Q: The target is phosphopantetheine adenylyltransferase from Methanosarcina, an enzyme of coenzyme A biosynthesis.

Its sequence: MPKVAVGGTFQYFHDGHAKLIEKAFEIAEDGKVHIGLTSDEMLSKSHSVDNYEKRRNWLLQYIKEMGIPDDRYEITKLNDPYGPALEEDFDYIIVSPETYPVALKMNRIREEKGKKLLEIVYVEYVMAEDGIPISSTRIAKGEIDRHGRLKKNIKHCNTKN

The starting 80-residue minibinder: QSEEEREIEREADRLMDEFIDLLQRNKGKLSSQVKDFFFEAFAEAYMKVENPEDIKKFIKFIKLLIPLLELEIKKAEQAQ

Computed backbone of the complex, before any changes:
């Protein structure tokens, strides 16, 4: 059964994150998905990023909505960019454009150690309605919702400040 | 694998590392649109590499991306 890795911060869980997670479970078939969730210590301490537990709860909520049984995945706190996928015997790693370079470096390290290379599964960014990728930063700024729909809000004075 | 092919692979690795390190260090200064453009451009170019001749094309491409990224970083710094 395929053993699949996927990692991220998963701040303001959105359709881009959903596509990554859905691909991970698709590739794993009836195997197990290991989800690496970045620790607060790995992030700059910004008030715009929810703490680990809040991000974990949003991720769990989405997986529950997918109807995935608890024994099909585990969530591991990451304190480094590579996590367990660097040393453990994984088959696949699911990446976005931003995490693809990390997976490439991981495979170079694994090759140097004589380990099996991970098969890298690339997932394109999901575009918002305006053709620009959905991102947590854009959601935080109020430009789009979690589905990439443009917020047709009137600009307020504080958005210009 | 010839020595020429190994040297081309090493140059590609060096340029990749230079580009990605530059992007990672500076992504917080860049708009999400600019940052994501460069990540996508890299990933899509690298995924097209299937044979040694593709590595040469990849090197040419990354050599063009680096100064464009440096320009965007400089623009972002001047706007702060």
């Amino acid at each position: 059964m395929p053993k699949v890795a996927v990692g991220g911060t998963f701040q303001y869980f959105h359709d881009g994150h959903a596509k990554l997670i859905e691909k991970a479970f698709e590739i794993a078939e009836d195997g197990k998905v290991h989800i690496g969730l970045t620790s607060d210590e790995m992030l700059s301490k910004s008030h715009s990023v929810d703490n680990y537990e809040k991000r974990r709860n949003w991720l769990l909520q989405y997986i529950k909505e997918m109807g995935i049984p608890d024994d099909r995945y585990e969530i591991t706190k990451l304190n480094d960019p590579y996590g367990p996928a660097l040393e453990e015997d994984f088959d696949y790693i699911i990446v976005s454009p931003e995490t693809y370079p990390v997976a490439l470096k991981m495979n170079r390290i694994r090759e140097e150690k004589g380990k099996k290379l991970l098969e890298i599964v690339y997932v394109e960014y999901v575009m918002a309605e305006d053709g620009i990728p959905i991102s947590s930063t854009r959601i935080a700024k109020g430009e789009i919702d979690r589905h990439g729909r443009l917020k047709k809000n009137i600009k307020h004075c504080n958005t210009k400040n | 694998q010839s020595e020429e092919e190994r040297e081309i692979e090493r140059e590609a690795d060096r340029l990749m590392d230079e580009f990605i390190d530059l992007l990672q260090r500076n992504k917080g200064k860049l708009s999400s649109q600019v940052k994501d453009f460069f990540f996508e451009a890299f990933a899509e170019a690298y995924m097209k590499v299937e044979n040694p001749e593709d590595i040469k094309k990849f090197i040419k491409f990354i050599k063009l991306l680096i100064p464009l990224l440096e320009l965007e970083i400089k623009k972002a710094e001047q706007a702060q």

Where do they meet?

A: The site centres on a target helix carrying P97, E98, Y100, P101, L104 and R108, along with Y122 on a strand and Y125, I132 and P133 in loops. Two binder helices cover it. No experimental data support these structures or binding outcomes; all are predictions.

Q: With the starting design as the baseline, what does A43V+M47Y do?

A: The predicted effect is strongly negative. Both original residues, on binder helix 2, rest against the target's Y100 and Y122, and the mutant has no reliable placement. Larger side chains may crowd those rings.

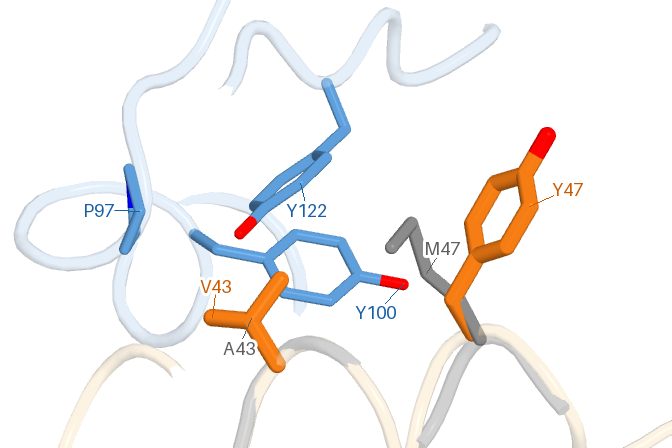
A43V+M47Y overlaid on the baseline pose near target P97, Y100 and Y122, with old side chains gray, new ones orange and target residues blue. These views use one predicted model apiece and draw its polar contacts as dashes; the text counts only contacts that most of the models share.

Q: What about K27Y+F42W?

A: Predicted binding is much weaker. The binder sits differently: position 27, on helix 1, trades its salt bridge with target E98 for a hydrogen bond to E124 and contacts with Y125, M127 and P133. Binder W42 touches target E98 and P101, whereas F42 touches P101 and L104. New contacts need not mean a better fit.

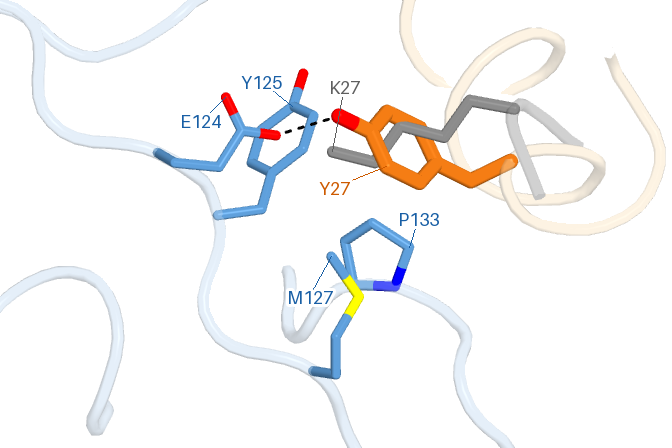
K27Y near target E124, Y125, M127 and P133, with the old binder overlaid on the new pose.

Q: And Q24R+F39M+E40L?

A: This mutant is far less likely to bind, by the model, and its position is uncertain. In the baseline, Q24 only grazes target E98, F39 covers target P97, E98 and P101, and E40 meets target P97 and Y125. Losing the ring against the prolines may matter, but that change is not isolated.

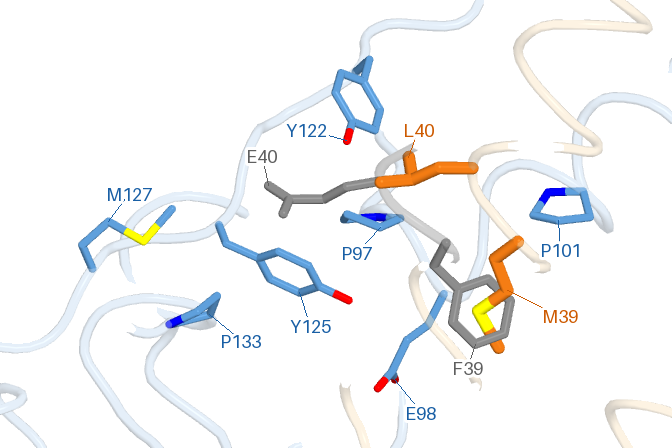
F39M+E40L beside target P97, E98, P101 and Y125.

Q: How does D36E+F42Y+Y46F fare?

A: Its predicted effect is heavily negative. Baseline D36 hydrogen-bonds to target Y125, while F42 and Y46 share the target's L104. Each substitution looks conservative, yet together they leave no dependable pose, so contacts cannot identify the cause.

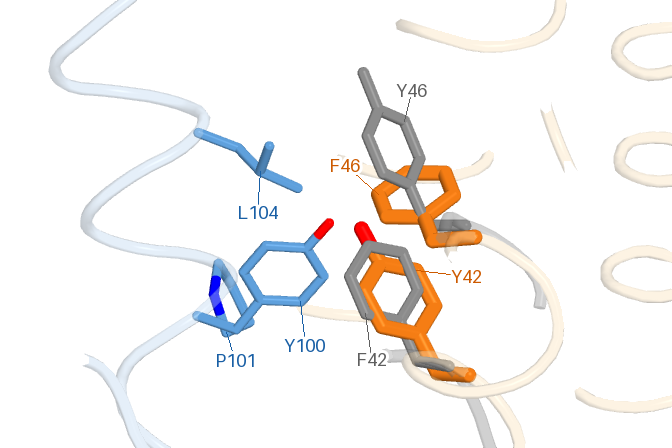
F42Y+Y46F overlaid on the baseline pose near target Y100, P101 and L104.

Q: What happens with F39W+E40L?

A: Predicted binding is weaker. Both positions keep their target partners, but the binder's K27 and K35 lose their salt bridges to target E98. The bulkier tryptophan may disturb that glutamate's surroundings, though L40 could contribute.

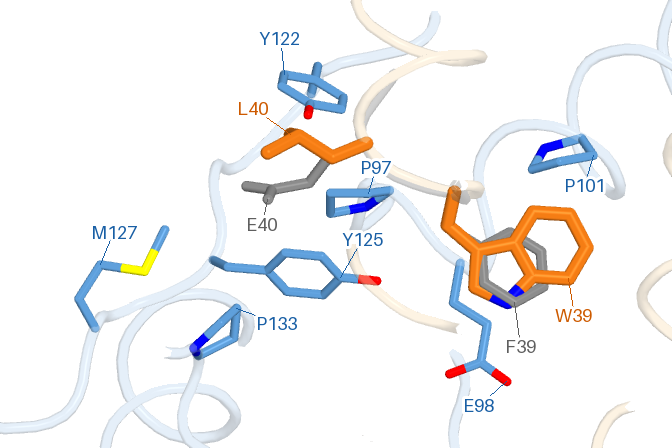
F39W+E40L beside target P97, E98, P101 and Y125.

Q: What of S32A+Q33G+F42L?

A: The model makes binding much less likely and finds no convincing arrangement. Baseline S32 hydrogen-bonds to target S135, Q33 touches target I132, and F42 lies against target P101 and L104. Alanine lacks the hydroxyl, glycine may loosen the helix, and leucine offers less surface.

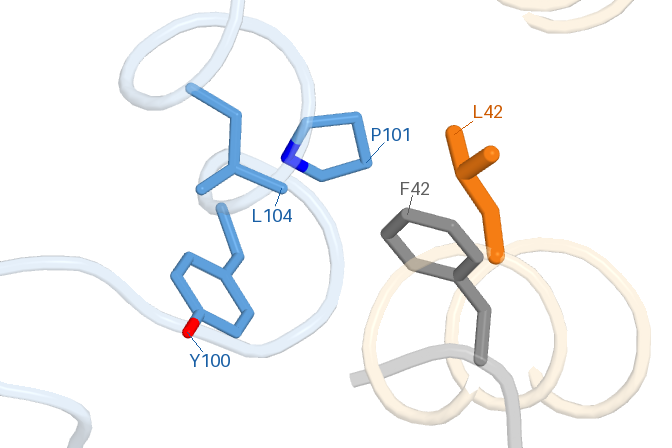
F42L beside target Y100, P101 and L104.

Q: And F42N+M47L?

A: Predicted binding is far weaker, with no settled pose. A small polar asparagine probably cannot replace F42 against the target's nonpolar P101 and L104. The other substitution alters the side chain facing target Y100 and Y122 but keeps it hydrophobic.

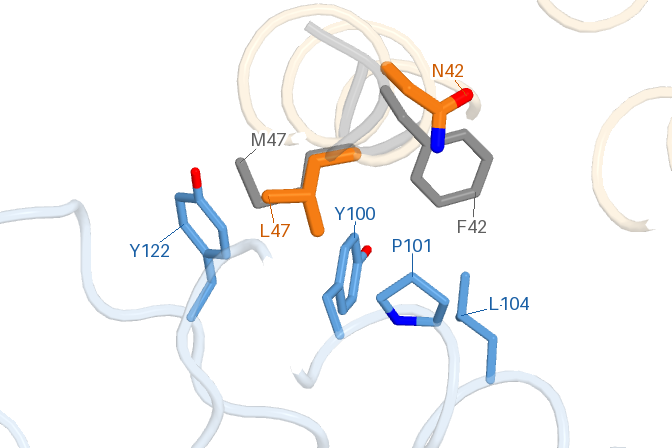
F42N+M47L overlaid on the baseline pose near target Y100, P101, L104 and Y122.

Q: What does K27N+F39I do?

A: It has a large negative predicted effect, and the binder cannot be placed reliably. Asparagine removes the charge that pairs with target E98, while branched isoleucine may cover target P97 and P101 less well than a flat ring.

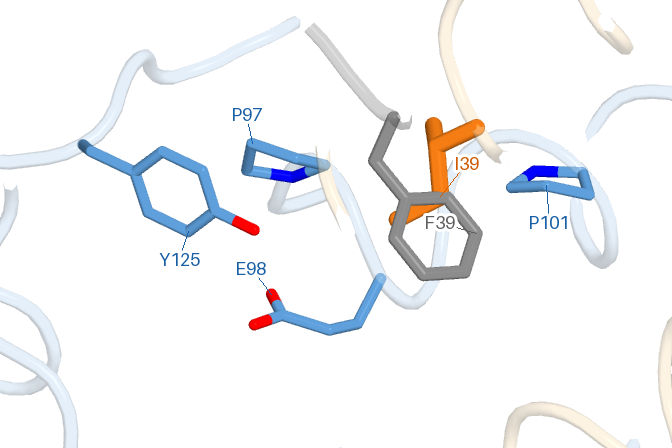
F39I beside target P97, E98, P101 and Y125.

Q: How about M16E+F39Y+A43F?

A: By the model, this mutant is much less likely to bind. Baseline M16, on helix 1, only brushes target R108, whereas F39 and A43 sit centrally. Phenylalanine may be too large beside target Y100 and Y122, but no trustworthy pose confirms this.

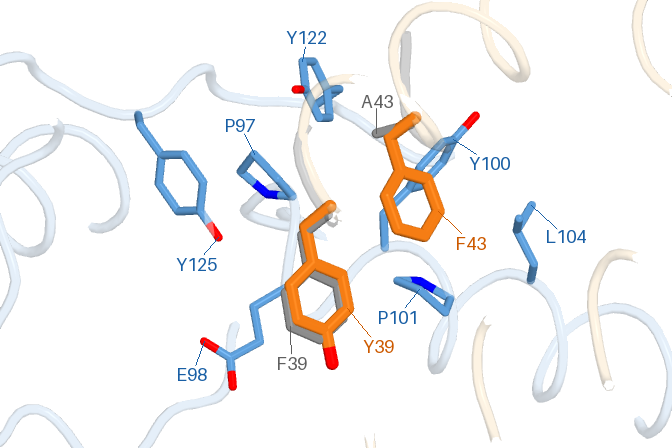
F39Y+A43F overlaid on the baseline pose near target P97, Y100, P101 and Y122.

Q: What comes of D13N+D36H?

A: The predicted effect is positive, and this mutant becomes the baseline. On helix 1, N13 still touches target R108 but gives up the salt bridge. H36 stays against target Y125 and P133 without the hydrogen bond to Y125, and binder K35 loses its bridge to target E98. However, D36 carries a negative charge close to E98, and relieving that repulsion may outweigh these losses. Neither substitution appears alone.

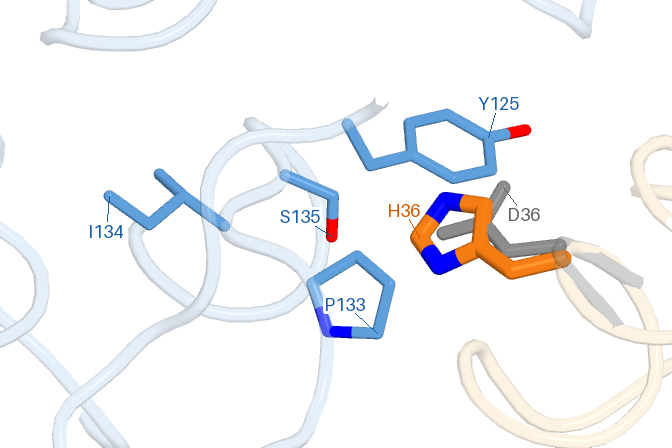
D36H beside target Y125, P133, I134 and S135.

Q: From there, what does N13Q+H36R+F39D do?

A: Predicted binding becomes much weaker, and no clear pose emerges. Aspartate replaces the ring covering target P97 and P101 and would put a negative charge by target E98. The changes facing target R108, Y125 and P133 could also contribute.

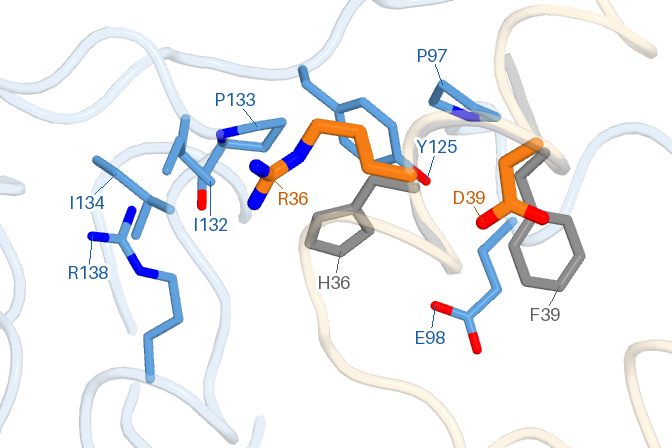
H36R+F39D overlaid on the baseline pose near target P97, E98, Y125 and P133.

Q: And N13L+Q33N+E40M?

A: The effect is predicted to be sharply negative. In the baseline, N13 meets target R108, Q33 meets target I132, and E40 meets target P97 and Y125. The mutant's placement is unresolved, and these contacts do not explain so large a drop.

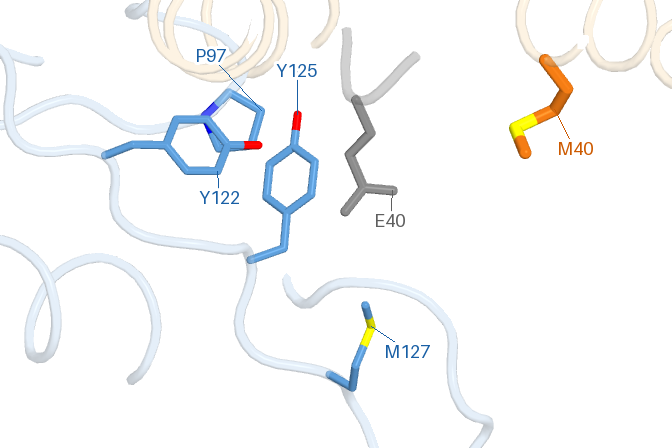
E40M overlaid on the baseline pose near target P97, Y122, Y125 and M127.

Q: How does Q33I+H36L+F42I fare?

A: It is far less likely to bind, according to the model. I33 and L36 keep the target partners I132, Y125 and P133, but I42 loses steady contact with the target, and E40 leaves target P97. Binder M16 gains target L104, while binder E44 approaches the like-charged target E124. Lost aromatic packing and added repulsion are plausible causes.

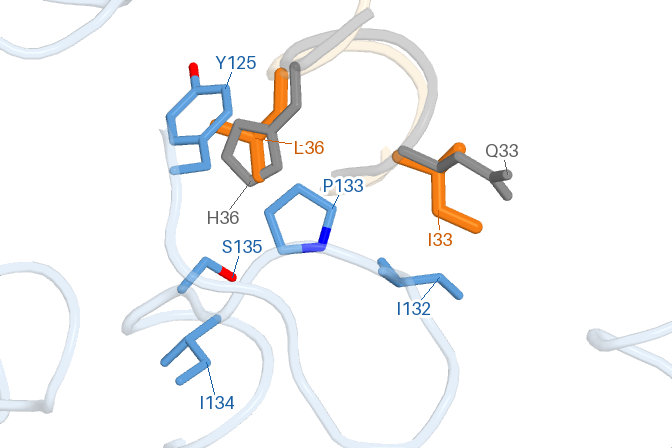
Q33I+H36L beside target Y125, I132 and P133.

Q: What about G28E+E44L+Y46H?

A: Predicted binding is stronger, so all three join the baseline. Neither G28 nor E44 has a lasting target contact. Now E28, on helix 1, forms a salt bridge with target K45, and L44, on helix 2, rests on target Y122. H46 retains the contacts with target Y100 and L104 and adds a hydrogen bond to Y100. Any of these gains may offset binder E40 losing target P97.

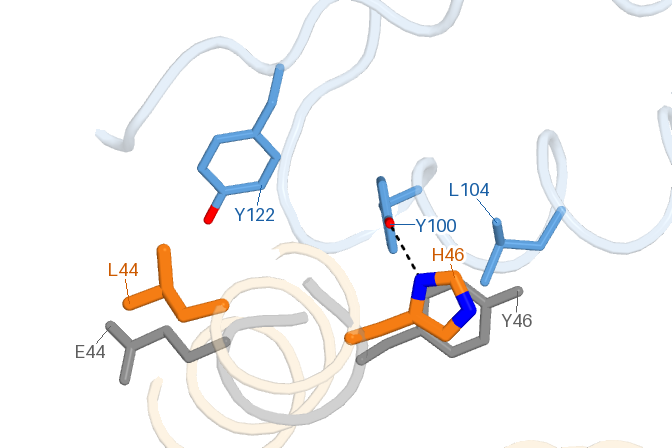
E44L+Y46H beside target Y100, L104 and Y122.

Q: What happens with D17P+E40L+F42Y?

A: The predicted effect is severely negative, leaving no credible pose. Proline removes the salt bridge to target R108 and probably distorts helix 1. Leucine changes the contact with target Y125, and tyrosine adds a hydroxyl where F42 nestles among target Y100, P101 and L104.

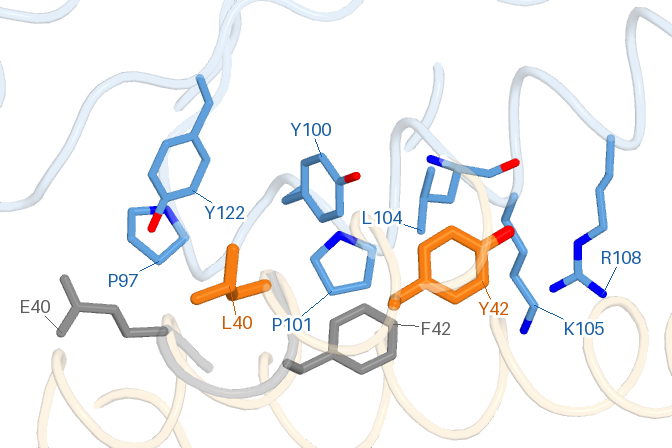
E40L+F42Y overlaid on the baseline pose near target P97, Y100, P101 and L104.

Q: And D17E+F39R+A43E?

A: Modelled binding is far weaker, with the binder's location uncertain. E17 keeps the charge that pairs with target R108. The other substitutions put charges where nonpolar side chains cover target P97, P101, Y100 and Y122, and burying them is probably costly.

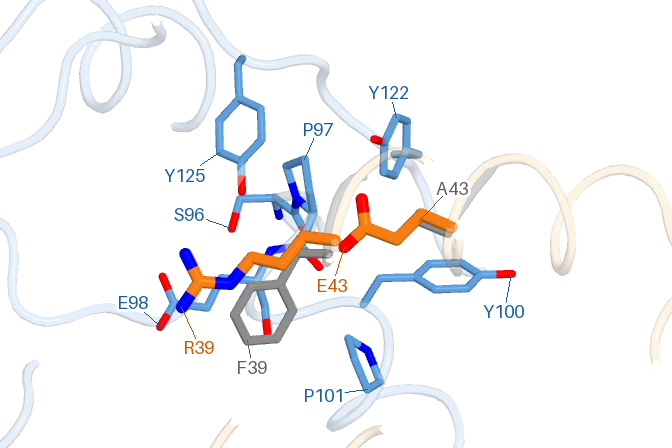
F39R+A43E overlaid on the baseline pose near target P97, E98, Y100, P101 and Y122.

Q: What does Q24Y+M47L do?

A: Predicted binding is essentially unchanged, and the baseline stays. On helix 1, Y24 turns a glancing contact with target E98 into a hydrogen bond to its backbone, while L47 keeps methionine's contacts with target Y100 and Y122. This tolerance suggests that F42N is the main problem in F42N+M47L, although the baselines differ.

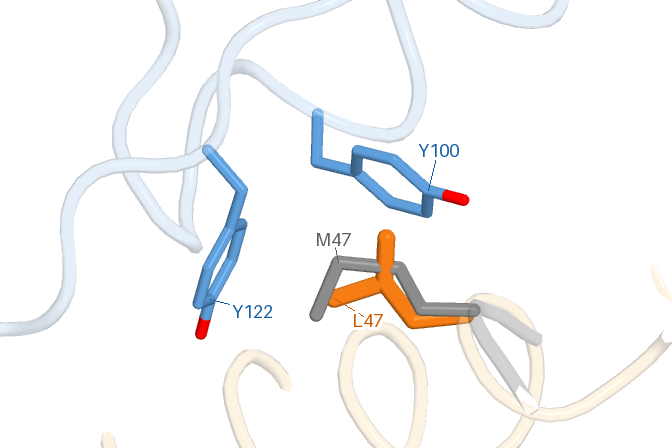
M47L beside target Y100 and Y122.

Q: Which design comes out best overall?

A: The one carrying D13N+G28E+D36H+E44L+Y46H. Its predicted binding is stronger than the starting design's, and its interface is modelled with confidence.

Its sequence: QSEEEREIEREANRLMDEFIDLLQRNKEKLSSQVKHFFFEAFALAHMKVENPEDIKKFIKFIKLLIPLLELEIKKAEQAQ

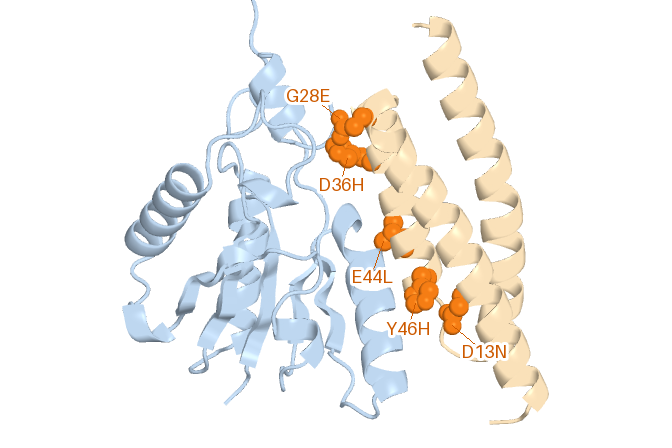
The final complex, with the target pale blue, the binder pale orange and side chains that differ from the start as orange spheres.

Q: What does this target want from a binder?

A: The predictions favor a nonpolar centre on binder helix 2: F39 against target P97 and P101, F42 against target Y100, P101 and L104, and a small A43 beside target Y100 and Y122. Hydrophobic side chains at binder positions 44 and 47 extend that patch.

Around it, they favor histidine at 36 by target Y125 and P133, and at 46 to hydrogen-bond with target Y100. Binder D17, K27 and E28 supply charges opposite to target R108, E98 and K45, respectively.

They disfavor replacing either phenylalanine, enlarging position 43, charging the centre, introducing helix breakers, or placing acids near target E98 and E124. Because every mutant combines substitutions, each single-position preference remains an inference.